The target was the DUF5329 domain-containing protein from Pseudomonas.

Target sequence: MRMWMMATGICLVAIVSNAQAQTPPQATQEIKGLLDFVEHSECRFVRNGGEFPGPQARAHLEKKLNYLEDKNKVNSAEDFIDLAATQSSMSGRDYEVRCPEGAQPAGAWLKRELQRQRQLH

Starting nanobody, numbered sequentially along the chain: DVQLVESGGGLVQPGGSLRLSCAASGFEFDDFEMGWFRQAPGKEREFIGAIPWDGTSLFYAVSEWGRFTISRDNSKNTLYLQMNSLRPEDTAVYYCAAVGLGYDARNPENAYWGQGTLVTVSS

All structures and binding effects are computed predictions that would need testing by experiment.

## Candidate 1: D31R and Y103F

Combining D31R in CDR1 with Y103F in CDR3 lowered predicted affinity, so the starting design remained the template for further edits. Binder Asp31 had formed a salt bridge with target Lys63, and the backbone of binder Tyr103 had hydrogen-bonded to target Ser89. The candidate could not be placed reliably on the target. Arginine may have repelled the lysine, but the two edits were not separated.

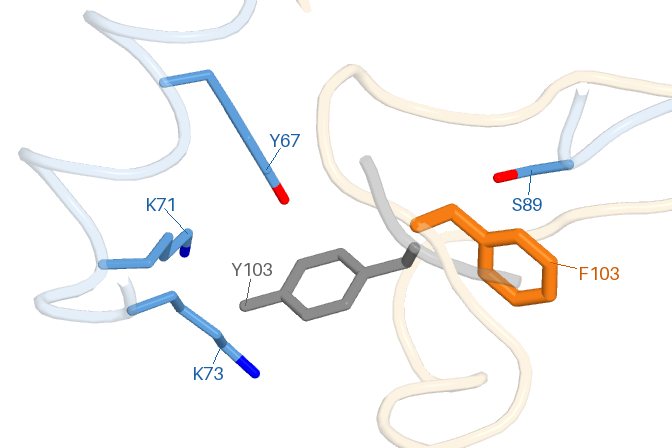
Y103F near target Tyr67, Lys71, Lys73 and Ser89, with the old side chain gray, the new one orange and target residues blue. Throughout, dashed lines are the polar contacts of just the one model drawn; the description keeps to bonds found in a majority of the models.

## Candidate 2: F32Y

The CDR1 edit F32Y left predicted affinity essentially unchanged and was not kept. Binder Phe32 had no consistent contact, and tyrosine only grazed target Tyr67. The added hydroxyl apparently found no useful partner.

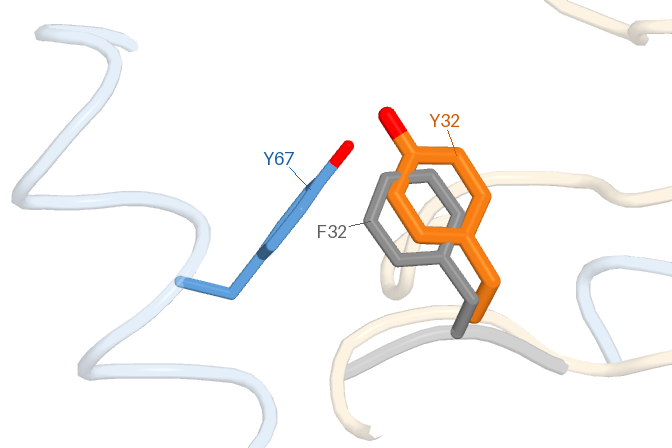
F32Y beside target Tyr67.

## Candidate 3: G100M

G100M in CDR3 was predicted to destabilize the complex and was dropped. Binder Gly100 had made no steady contact, yet with methionine there the model found no dependable binding mode. Lost contacts did not explain this, although the loop may need glycine's small size or backbone freedom.

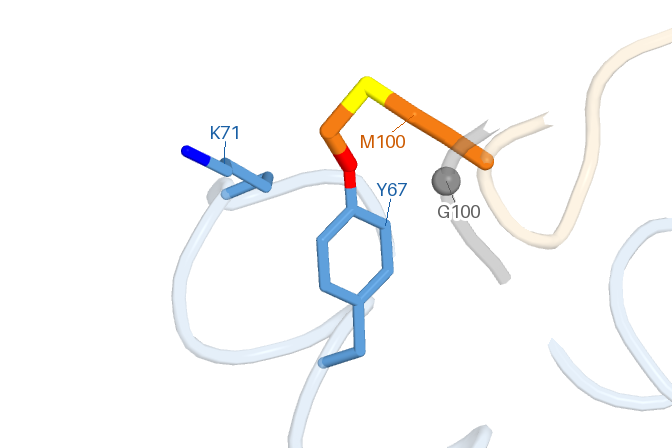
G100M with target Tyr67 and Lys71.

## Candidate 4: F59I and G102R

With F59I in CDR2 and G102R in CDR3, the nanobody was less likely to bind, by the model, and the template stood. Neither original residue had consistently touched the target, and the candidate's placement was uncertain. Removing an aromatic ring or putting a long cation in place of glycine could each have been responsible.

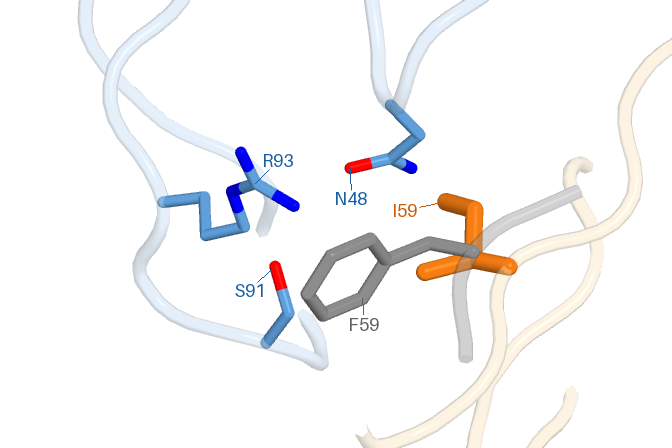
F59I laid onto the template's pose, with target Asn48, Ser91 and Arg93.

## Candidate 5: T56A

Predicted affinity fell with T56A in CDR2, which was not retained. Binder Thr56 had no stable target partner, and the alanine variant yielded no trustworthy complex. The edit removed a hydroxyl and a branched side chain, but the contacts did not show why that mattered.

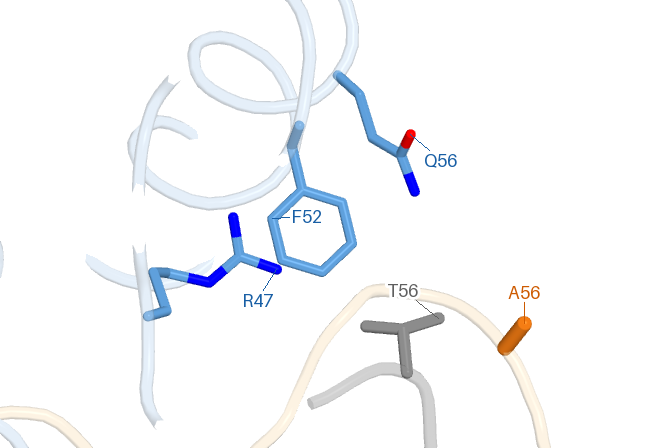
T56A laid onto the template's pose, with target Arg47, Phe52 and Gln56.

## Candidate 6: W53R

W53R in CDR2 reduced predicted affinity and was set aside. Binder Trp53 had rested against target His60 and Lys63, whereas the arginine variant had no well-defined position. A broad ring can cover the hydrocarbon stem of a lysine, and arginine probably gave up that packing while bringing like charges together.

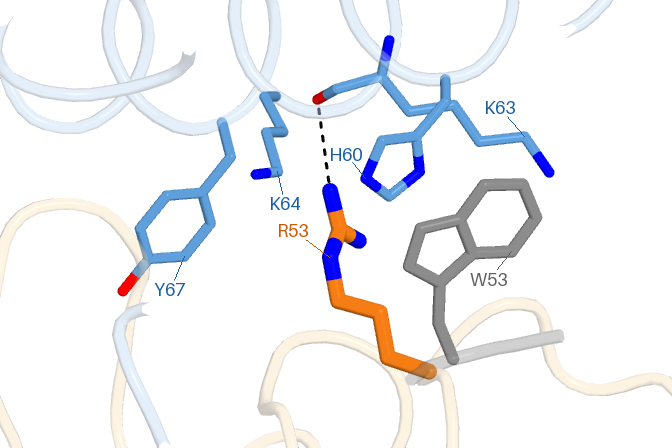
W53R with target His60, Lys63, Lys64 and Tyr67.

## Candidate 7: E33A

The model rated E33A in CDR1 less likely to bind, leaving the template unchanged. Binder Glu33 had packed against target Met90, and no convincing complex emerged with alanine. Both the reach of glutamate and its negative charge may have mattered on this lysine-rich face of the target.

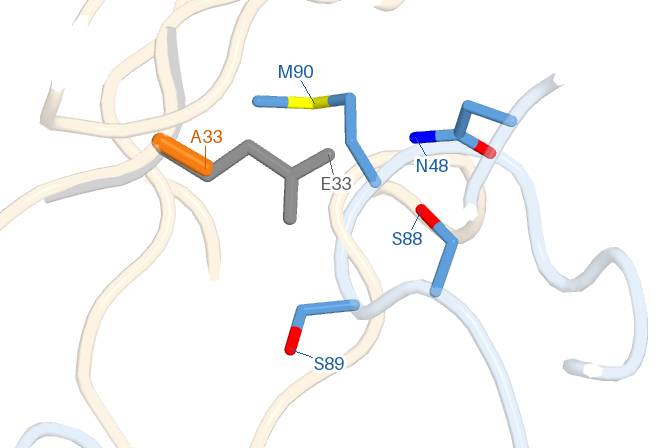
E33A laid onto the template's pose, with target Asn48, Ser88, Ser89 and Met90.

## Candidate 8: L58T

L58T in CDR2 raised predicted affinity sharply, and this candidate became the template. Binder Leu58 had made no steady contact, and threonine only brushed target Asn48. The gains appeared elsewhere: binder Glu33 now packed against target Ser89 and hydrogen-bonded to its backbone, while binder Thr56 hydrogen-bonded to target Arg47. The benefit therefore seemed indirect. Threonine is smaller and favors extended backbone conformations, which may have helped nearby residues settle against the target.

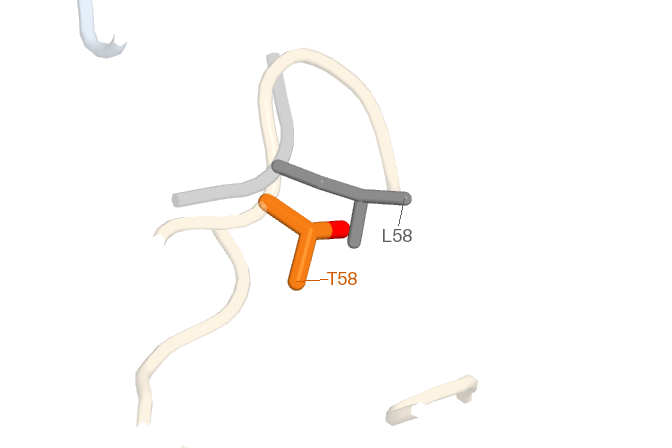
L58T, with no target residue close enough to be drawn.

## Candidate 9: D30E

D30E in CDR1 was predicted to destabilize the complex and was not adopted. In the new template, binder Asp30 held target Lys63 through both a salt bridge and a backbone hydrogen bond. Glutamate kept the charge but made only marginal contact with that lysine, suggesting that one extra methylene spoiled the geometry.

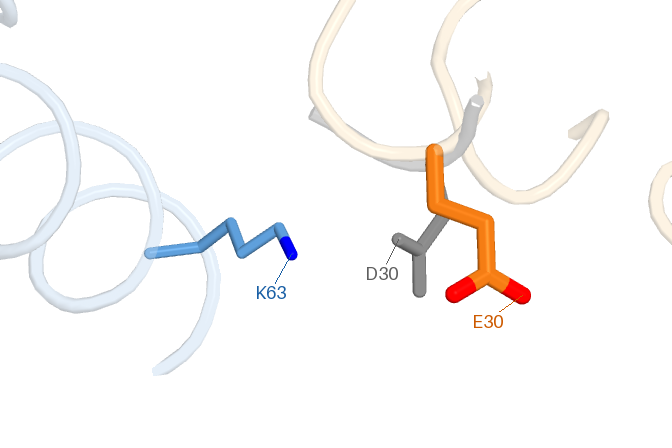
D30E beside target Lys63.

## Candidate 10: G100D

With G100D in CDR3, predicted affinity fell, and the template kept its glycine. Binder Gly100 had lightly touched target Tyr67 and Ser89, while aspartate packed against Tyr67 and hydrogen-bonded to it. However, target Ser89 lost its packing with binder Glu33 and its hydrogen bond to the backbone of binder Gly102. Taken with G100M, this suggested that a side chain here disturbed the fit of the loop, even when it made contacts of its own.

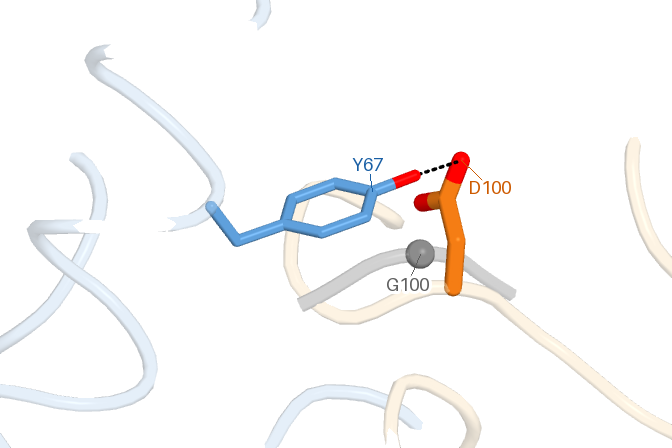
G100D beside target Tyr67.

## Candidate 11: P52D and Y103I

Together, P52D in CDR2 and Y103I in CDR3 were predicted to stabilize the complex, and both entered the template. Binder Pro52 had only skimmed target Asn48, whereas aspartate hydrogen-bonded to it and formed a salt bridge with target Arg47. Binder Tyr103 had grazed target Ser89, and isoleucine lay loosely against target Tyr67, Leu68, Lys73 and Ser89.

Binder Glu33 also gained a salt bridge with target Lys64 and a hydrogen bond to Ser89, although the backbone of binder Ser57 lost its bond to target Asn48. An acid facing the target's arginine offered a plausible explanation, but neither edit was tested alone.

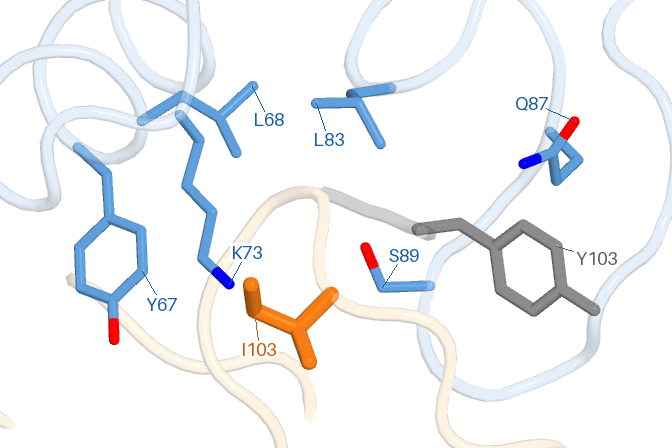
Y103I among target Tyr67, Leu68, Lys73, Leu83, Gln87 and Ser89.

## Candidate 12: D104S

Predicted affinity rose with D104S in CDR3, and the edit was carried forward. Aspartate and serine each made only glancing contact with target Ser89, so the contacts did not account for the gain. A small neutral residue may simply have suited the loop better.

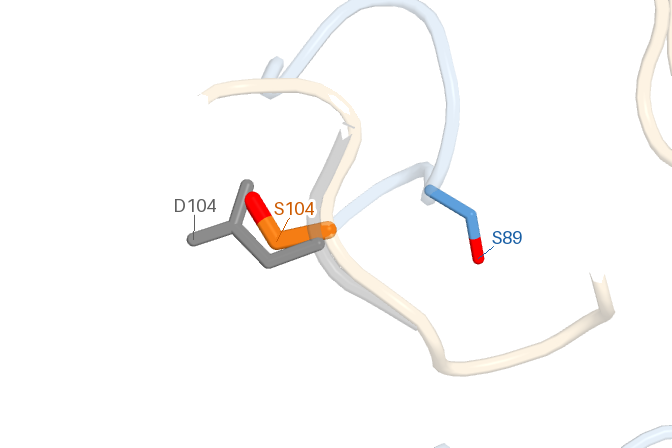
D104S beside target Ser89.

## Candidate 13: M34W

M34W in CDR1 made binding less likely, by the model, and was discarded. Like binder Met34, tryptophan scarcely reached target Met90. Meanwhile, binder Asp30 lost both its salt bridge and its backbone hydrogen bond to target Lys63. The bulky ring may have displaced CDR1 without adding useful packing.

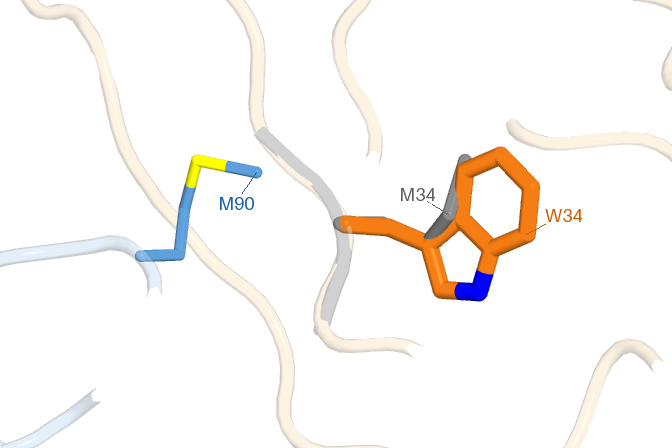
M34W beside target Met90.

## Candidate 14: L101P and I103Y

The CDR3 pair L101P and I103Y lowered predicted affinity, and neither edit was kept. Binder Leu101 had lain against target Lys63, Lys64 and Tyr67, and proline exchanged the Lys63 contact for one with Leu68. The restored binder Tyr103 replaced isoleucine's light contacts with a backbone hydrogen bond to target Ser89.

In CDR1, binder Phe32 gained packing with target Tyr67, and binder Glu33 picked up target Asn48 and Ser88 but lost its salt bridge to Lys64 and a hydrogen bond to Ser89. Binder Asp30 also lost its backbone bond to target Lys63. Proline's rigidity could have driven this rearrangement, though the tyrosine may have contributed.

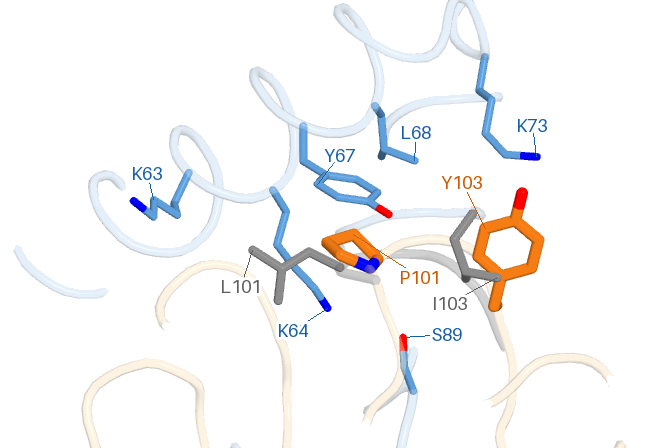
L101P and I103Y with target Lys63, Lys64, Tyr67, Leu68, Lys73 and Ser89.

## Candidate 15: D30E and W53E

Predicted affinity fell steeply when D30E in CDR1 accompanied W53E in CDR2, and the template was retained. Binder Glu30 again failed to keep aspartate's bonds to target Lys63. Binder Glu53 hydrogen-bonded to target His60, as tryptophan had, but no longer covered Lys63, which also lost its packing with binder Leu101. Binder Glu33 traded its salt bridge to target Lys64 and a hydrogen bond to Ser89 for packing with Ser88 and Met90. D30E alone had cost less, albeit on an earlier template, so losing the ring probably added to the damage.

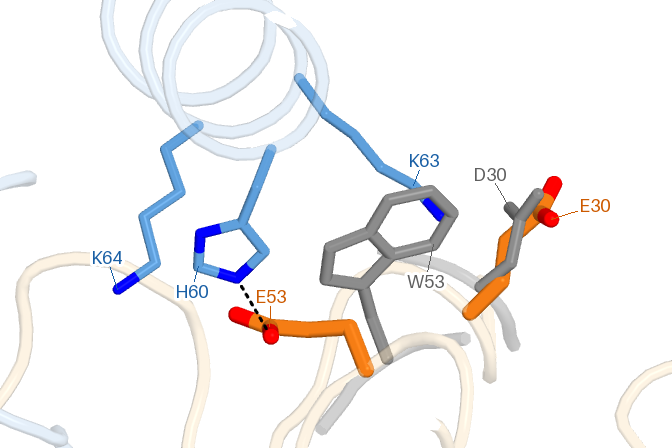
W53E and D30E with target His60, Lys63 and Lys64.

## Candidate 16: A50Q and G102E

A50Q in CDR2 with G102E in CDR3 was predicted to destabilize the complex severely, and the pair was dropped. Binder Ala50 had sat against target Met90, and the backbone of binder Gly102 had hydrogen-bonded to target Ser89. The candidate could not be positioned with confidence. Either longer, polar side chain might have crowded this target loop.

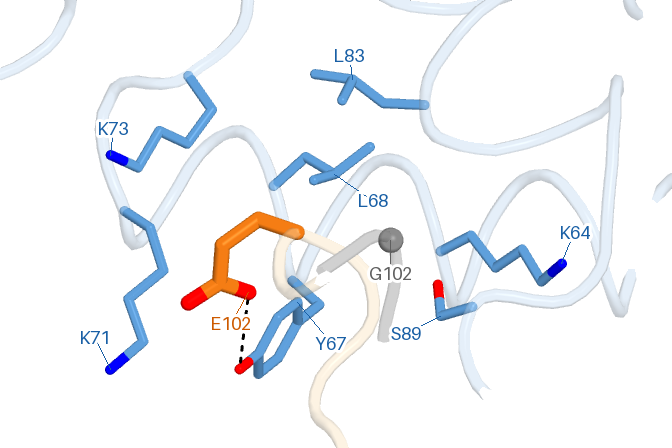
G102E with nearby target residues, including Lys64, Tyr67, Leu68 and Ser89.

## Candidate 17: D54Y

D54Y in CDR2 left the nanobody far less likely to bind, by the model, and was not kept. Binder Asp54 had made slight contact with target Arg47, while tyrosine found no lasting partner. Hydrogen bonds from binder Glu33, Asp52 and Thr56 to target Ser89, Asn48 and Arg47, respectively, disappeared. New contacts from binder Phe32, Ser57 and Ile103 did not compensate. Aspartate may have supported the shape of CDR2 or supplied favorable charge near the arginine.

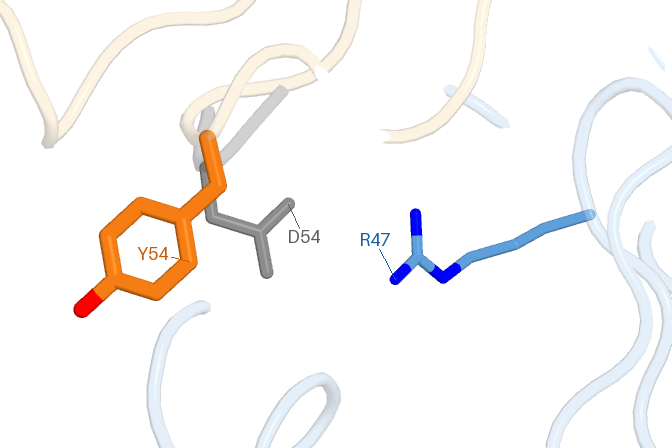
D54Y near target Arg47.

## The final design and what the target favors

Candidate 12 was the best design overall. It carried P52D, L58T, Y103I and D104S, and its predicted affinity was far above that of the start.

Final sequence: DVQLVESGGGLVQPGGSLRLSCAASGFEFDDFEMGWFRQAPGKEREFIGAIDWDGTSTFYAVSEWGRFTISRDNSKNTLYLQMNSLRPEDTAVYYCAAVGLGISARNPENAYWGQGTLVTVSS

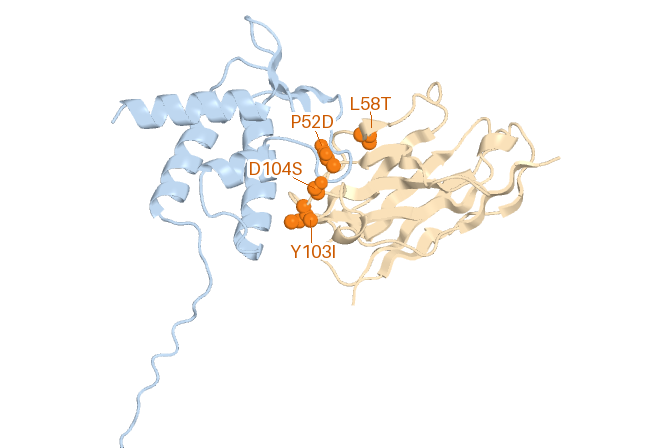
The whole final complex, with the target pale blue, the binder pale orange and side chains that differ from the start as orange spheres.

In this confidently modelled interface, target Met90 was surrounded by binder Phe37, Ala50, Ala97, Val99 and Ala105, with binder Phe47 against target Ser91. Binder Glu33 and the backbones of Gly102 and Ala105 hydrogen-bonded to the same target loop. The predictions favored a nonpolar pocket for the methionine, edged with polar groups for the serines and backbone beside it.

Along the target helix, they favored acids combined with hydrophobic cover. Binder Asp30 and Asp31 paired with target Lys63, and binder Glu33 with target Lys64, while binder Trp53 and Leu101 supplied packing. Around target Arg47 and Asn48, they favored the short polar side chains of binder Asp52, Thr56 and Ser57, supported by the ring of Phe59.

Binder positions with little direct contact also mattered, with Asp54, Thr58, Gly100 and Ser104 each preferred over the alternatives tried. The predictions argued against lengthening Asp30, truncating Glu33 or Thr56, replacing Trp53 with a charged residue, and adding bulk at positions 34, 54 or 100. Large charged residues at position 102 also appeared unfavorable, although that evidence came only from paired edits.